Editing an antibody Fv against the MlrA HTH domain

The starting design was an antibody Fv modelled on the surface of the MerR-type HTH domain of MlrA, an Escherichia coli transcriptional regulator.

Target: LYTIGEVALLCDINPVTLRAWQRRYGLLKPQRTDGGHRLFNDADIDRIREIKRWIDNGVQVSKVKMLLSN

Starting design: VH: EVQLVQSGAEVKKPGASVKVSCKASGYSFTYASMHWVRQAPGQGLEWIGGIFPDSGLTKYRQKFQGRVTMTADTSTSTVYMELSSLRSEDTAVYYCARFDVSDDGPDAIFGLDVWGQGTLVTVSS VL: DVQVTQSPSSLSASVGDRVTITCRSSQSDPYSPDDKMLSWYLHKPGKAPQLLIYEVSNLYSGVPDRFSGSGSGTDFTLTISSLQPEDFATYYCMQEIGWRPTFGQGTKVEIK

H: and L: mark the binder's heavy and light chains, and unprefixed residues are the target's. Numbering runs sequentially along each chain rather than by an antibody scheme. All structures and interface outcomes here were computed, not measured.

CDR-H2 lay along the helix carrying Glu6 and Leu9, while CDR-H3 reached from Pro15 to His37 and Arg38. CDR-L1 set a tyrosine against Trp21 and Ile55 and two aspartates beside Arg24. CDR-L3 hydrogen-bonded to Asn14 through its backbone.

1. Introduced into this binder, L:Ser32→Asn/L:Asp35→Tyr/L:Met37→Ala was a setback for predicted binding. L:Asn32 still met Thr17, but L:Tyr35 lost the Arg24 salt bridge, and L:Ala37 reached only Val16, where methionine had also covered Asn14 and Pro15. Either loss could have been responsible.

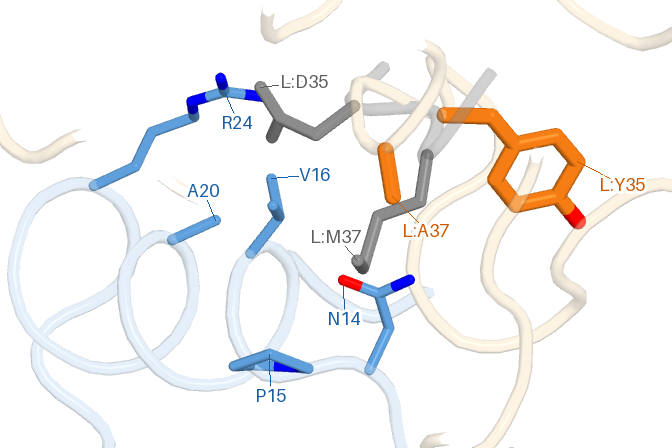
L:Met37→Ala and L:Asp35→Tyr near Asn14, Val16 and Arg24, with old side chains gray, new ones orange and target residues blue. In every panel, a dashed line is a polar contact in that particular model; only those that persist from model to model count as bonds in the text.

2. L:Trp99→Gly rendered the binder less potent in the prediction than the running best, still the starting design. The indole had rested against Ala8 and Leu9, which glycine only grazed, so the cost probably came from uncovering that hydrophobic patch.

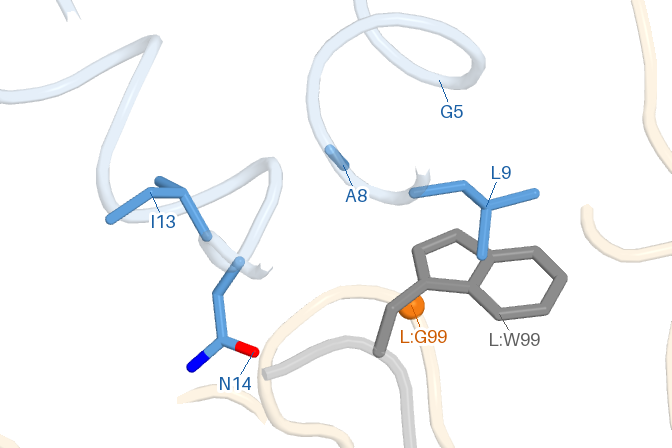
L:Trp99→Gly beside Ala8, Leu9 and Asn14.

3. It would seem that H:Asp104→Ser left predicted affinity higher. Aspartate had hardly engaged the target, whereas serine hydrogen-bonded to the Gly35 backbone and nestled against Gly36 and His37. An uncharged side chain may suit this turn better. The edit was carried forward.

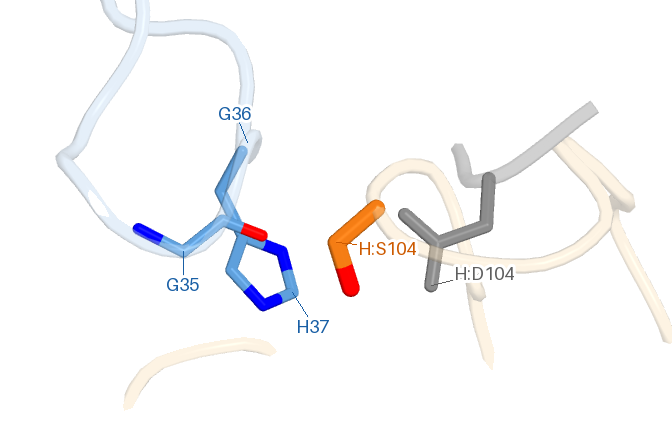
H:Asp104→Ser beside Gly35, Gly36 and His37.

4. In this binder, H:Lys59→Asn/L:Asp34→Trp/L:Trp99→Ile was a large setback for modelled binding. Salt bridges from H:Lys59 to Asp12 and from L:Asp34 to Arg24 disappeared, although L:Trp34 hydrogen-bonded to Tyr25 and L:Ile99 still covered Ala8 and Leu9. Lost charge pairing was a plausible cause, but no edit was isolated.

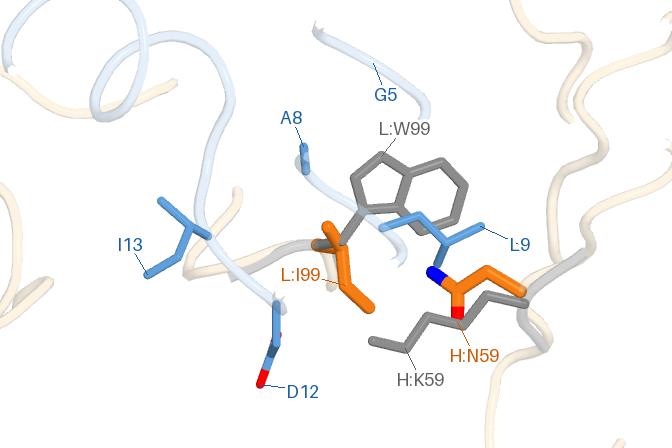
L:Trp99→Ile and H:Lys59→Asn near Ala8, Leu9 and Asp12.

5. Relative to the running best, H:Val101→Tyr/H:Ser102→Asp/L:Trp99→Tyr was predicted to make the binder more potent. H:Tyr101 lay against Gly5 and Pro15, where valine had only brushed Ile4, and H:Asp102 gave a previously idle position a hydrogen bond to His37. L:Tyr99 kept a ring over Ala8 and Leu9. All three were kept, with their separate contributions unknown.

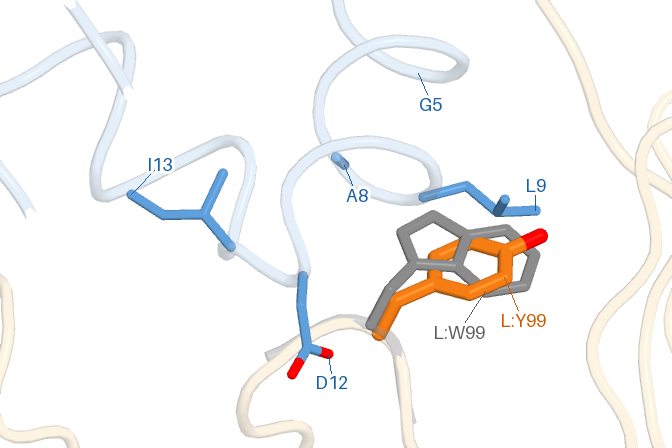
L:Trp99→Tyr beside Ala8, Leu9 and Asp12.

6. H:Tyr101→Ser/H:Asp103→Tyr/L:Glu55→Gln appeared to leave computed affinity lower. H:Ser101 lost Gly5, H:Tyr103 gave up both the salt bridge and the hydrogen bond to Arg38, and L:Gln55 held Arg19 by a hydrogen bond instead of a salt bridge. Removing the acidic partners of these arginines likely contributed.

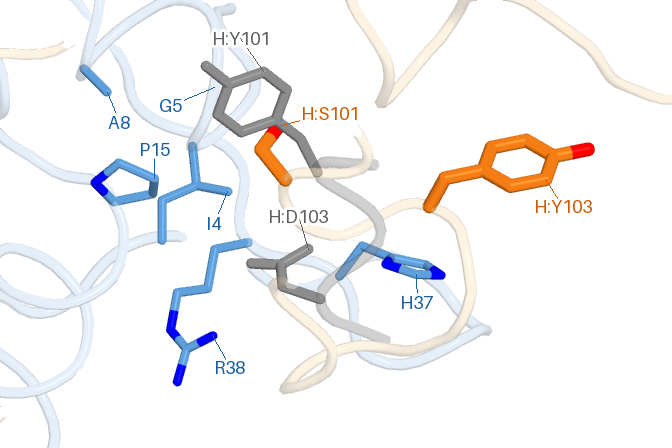
H:Tyr101→Ser and H:Asp103→Tyr near Gly5, Pro15, His37 and Arg38.

7. Introduced alone, H:Leu57→Trp was a neutral change for predicted binding. The larger side chain stayed on Glu6 and Leu9 and exchanged Leu10 for Tyr2, while H:Ser55 lost its hydrogen bond to Glu6. Gains and losses may have cancelled, and leucine stayed.

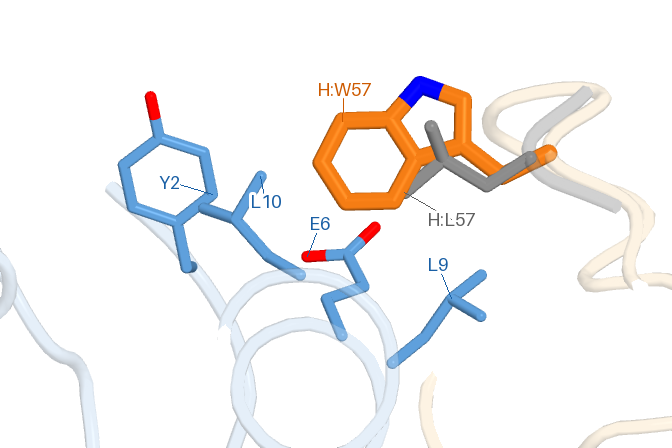
H:Leu57→Trp among Tyr2, Glu6, Leu9 and Leu10.

8. H:Phe52→Asn/H:Ser55→His/H:Asp103→Ile rendered the modelled binder far less potent than the running best. H:Asn52 lacked the phenyl ring's contacts with Gly5 and Leu9, and H:Ile103 stayed against Arg38 but could not pair with its charge. Those losses presumably outweighed what H:His55 added at Tyr2 and Glu6.

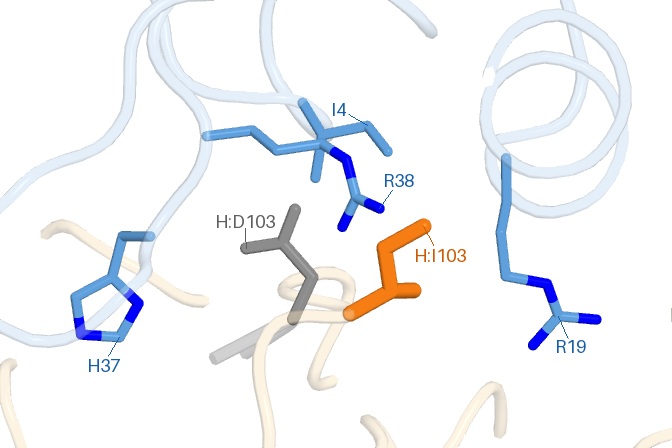
H:Asp103→Ile near Ile4, Arg19 and Arg38.

9. It seemed that H:Tyr31→Ala/H:Gly105→Asp/L:Met37→Val left predicted affinity much lower. H:Ala31 no longer reached Thr3 or His37, L:Val37 lost Pro15, and H:Asp105 found no lasting partner. Shortening two contacting side chains was the likeliest explanation, though replacing a loop glycine could also have mattered.

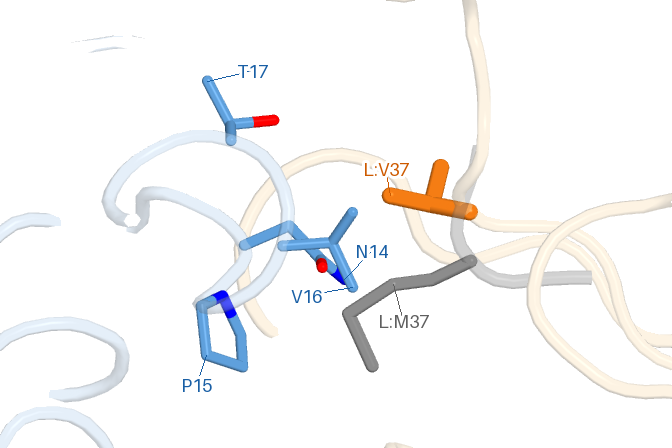
L:Met37→Val beside Asn14, Pro15 and Val16.

10. On its own, L:Tyr31→Lys was a setback for computed binding. Lysine still touched Trp21, Lys52 and Ile55, and it turned the hydrogen bond with Asp56 into a salt bridge. Nearby, however, L:Asp29 lost its bonds to Asn14 and Thr17, and L:Asp35 its bridge to Arg24. The ring may have seated the whole loop better than a flexible, charged chain did.

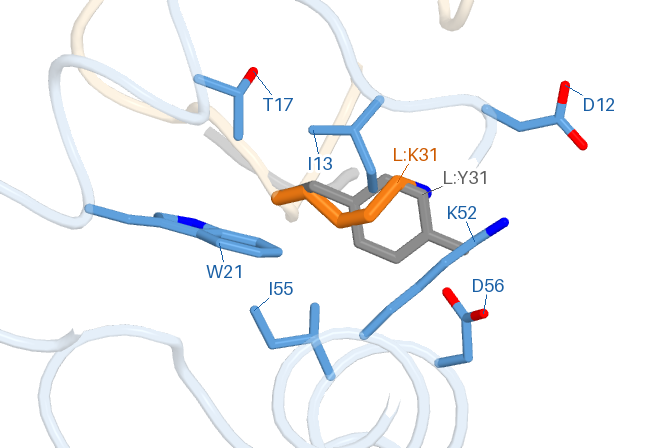
L:Tyr31→Lys among Trp21, Lys52, Ile55 and Asp56.

11. By prediction, L:Lys36→Gln may have made the binder slightly more potent than the running best. Lysine had only skimmed Val16, and glutamine made no consistent contact. Elsewhere H:Lys59 gained a hydrogen bond to the Leu9 backbone, while L:Asp34 lost its Arg24 bridge. The contacts did not clearly explain the small gain, but the edit was carried forward.

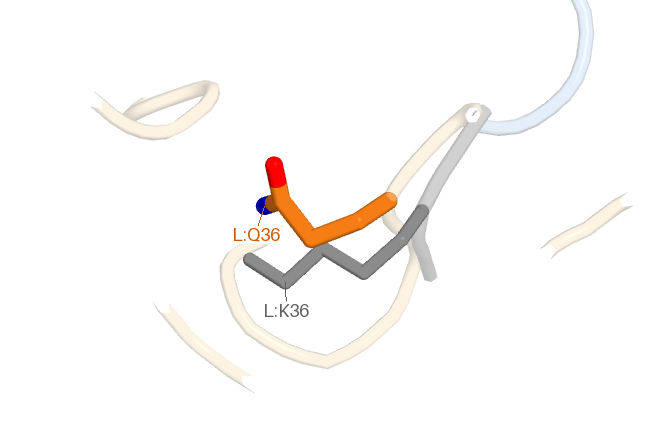
L:Lys36→Gln, with no target residue near enough to be drawn.

12. H:Tyr31→Gln/L:Met37→Leu/L:Glu96→Leu apparently left modelled affinity far lower. H:Gln31 hydrogen-bonded to His37 but lost Thr3, L:Leu37 lost Asn14, and L:Leu96 kept the backbone bond to Asn14. H:Tyr101 also slipped off Pro15. These modest shifts only partly accounted for so large a drop.

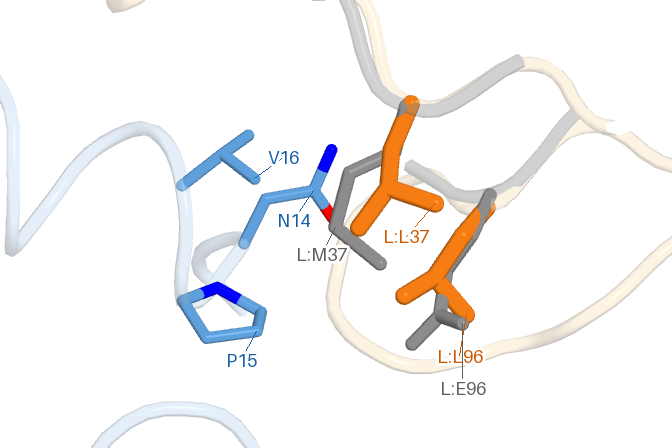
L:Met37→Leu and L:Glu96→Leu around Asn14, Pro15 and Val16.

13. Put back into this binder, H:Ser104→Asp was a large setback for predicted binding. Serine's close fit against Gly36 and His37 gave way to glancing contact, and neighbouring H:Asp103 lost Ile4. This agreed with design 3 and suggested that a carboxylate, which is costly to strip of water, sat poorly against this turn.

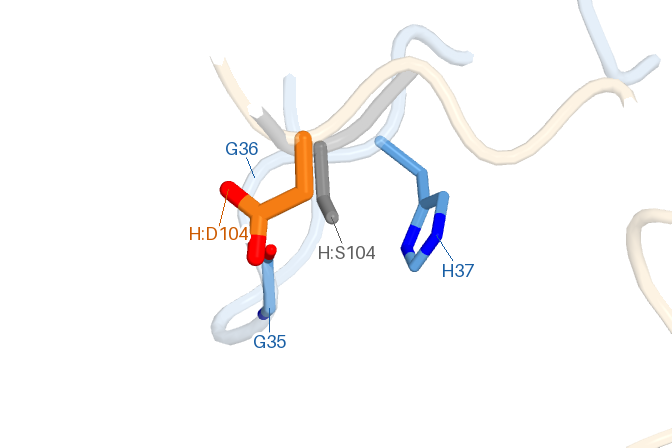
H:Ser104→Asp beside Gly35, Gly36 and His37.

14. H:Gly105→Ile/H:Ala108→Pro/L:Ser32→Ala was expected to leave the binder about as potent as the running best. H:Ile105 made no stable contact, H:Pro108 leaned on Arg19 more fully than alanine had, and L:Ala32 still met Thr17 without the hydroxyl. These positions seemed tolerant, but none of the edits was kept.

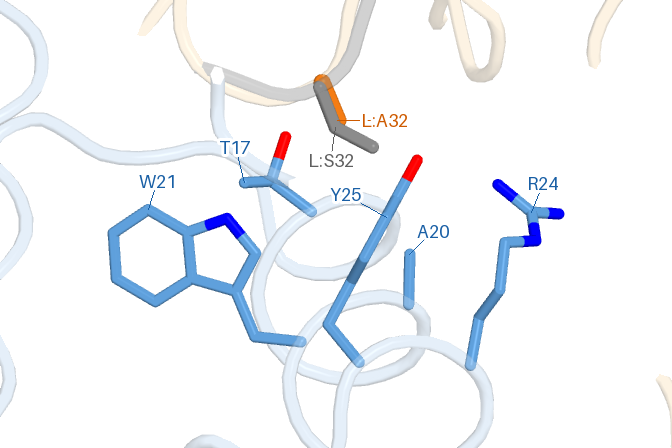
L:Ser32→Ala near Thr17, Ala20 and Trp21.

15. It would seem that H:Phe52→Ile/H:Ser104→Tyr/L:Glu96→His left computed affinity about where it was. H:Ile52 held Glu6 and Leu9 but lost Gly5, H:Tyr104 spread across Gly35, Gly36 and His37, and L:His96 retained the backbone bond to Asn14. Added packing may have offset the losses, which included the H:Lys59 bridge to Asp12. The running best was unchanged.

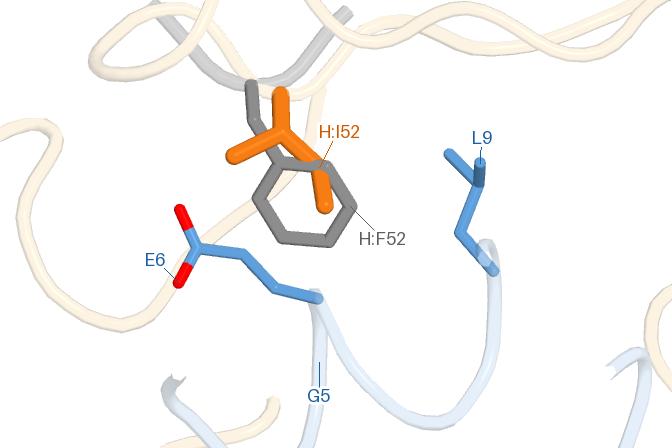
H:Phe52→Ile beside Gly5, Glu6 and Leu9.

16. Introduced together, H:Phe52→Val/H:Ser104→Asp/L:Gly98→Arg was a large setback for modelled binding. H:Val52 scarcely reached the helix that phenylalanine had covered, while L:Arg98 kept the Asn14 bond and added contact with Asp12. H:Asp104 stayed against Gly36 and His37 this time, but H:Asp103 lost its bond to the Arg38 backbone. Design 13 made H:Asp104 a suspect, alongside the short valine.

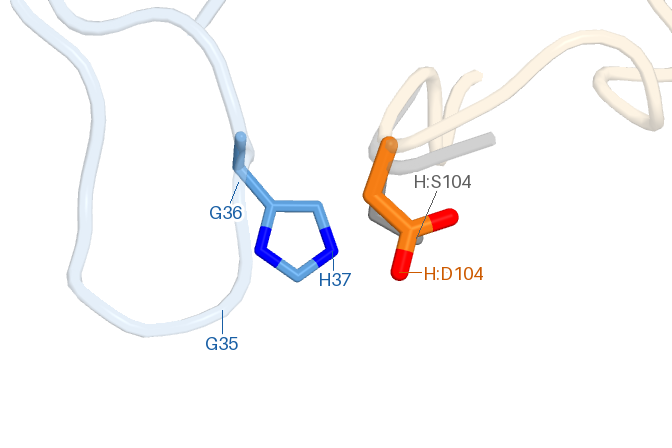
H:Ser104→Asp next to Gly35, Gly36 and His37.

The overall best was design 11, which carried H:Val101→Tyr/H:Ser102→Asp/H:Asp104→Ser/L:Lys36→Gln/L:Trp99→Tyr. It was predicted to bind far better than the starting design, and its interface was modelled with confidence.

Final design: VH: EVQLVQSGAEVKKPGASVKVSCKASGYSFTYASMHWVRQAPGQGLEWIGGIFPDSGLTKYRQKFQGRVTMTADTSTSTVYMELSSLRSEDTAVYYCARFDYDDSGPDAIFGLDVWGQGTLVTVSS VL: DVQVTQSPSSLSASVGDRVTITCRSSQSDPYSPDDQMLSWYLHKPGKAPQLLIYEVSNLYSGVPDRFSGSGSGTDFTLTISSLQPEDFATYYCMQEIGYRPTFGQGTKVEIK

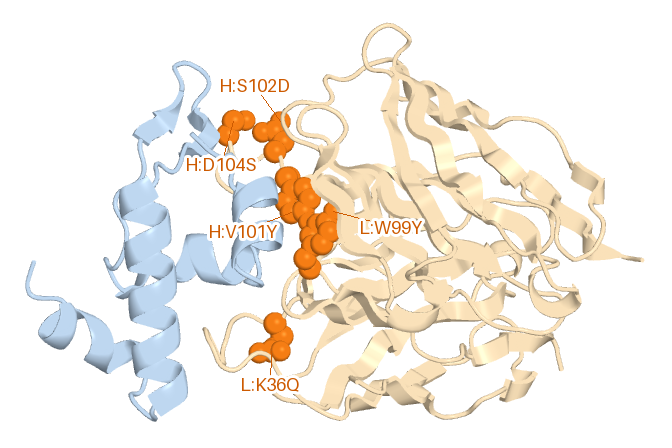
The whole final complex, with the target pale blue, the binder pale orange and side chains that differ from the start as orange spheres.

For this target, the predictions most clearly favored an uncharged residue at H:104, against the Gly35 to His37 turn. Serine beat aspartate in both directions, and tyrosine was tolerated in a combined edit. They also favored tyrosine over lysine at L:31, beside Trp21 and Ile55, and an aromatic ring at L:99, over Leu9.

Less directly, the combined edits favored a large hydrophobic residue at H:52, tyrosines at H:31 and H:101, a hydrogen-bond partner for His37 at H:102, and methionine at L:37 across Asn14 to Val16. They also favored matched charges: H:Asp103 with Arg38, L:Glu55 with Arg19, L:Asp35 with Arg24 and H:Lys59 with Asp12. L:96 and L:98 held Asn14 through their backbones with every side chain tried.

On these predictions, the things to avoid were aspartate at H:104, small side chains over the Leu9 and Pro15 patches, and trading those salt bridges for bulk.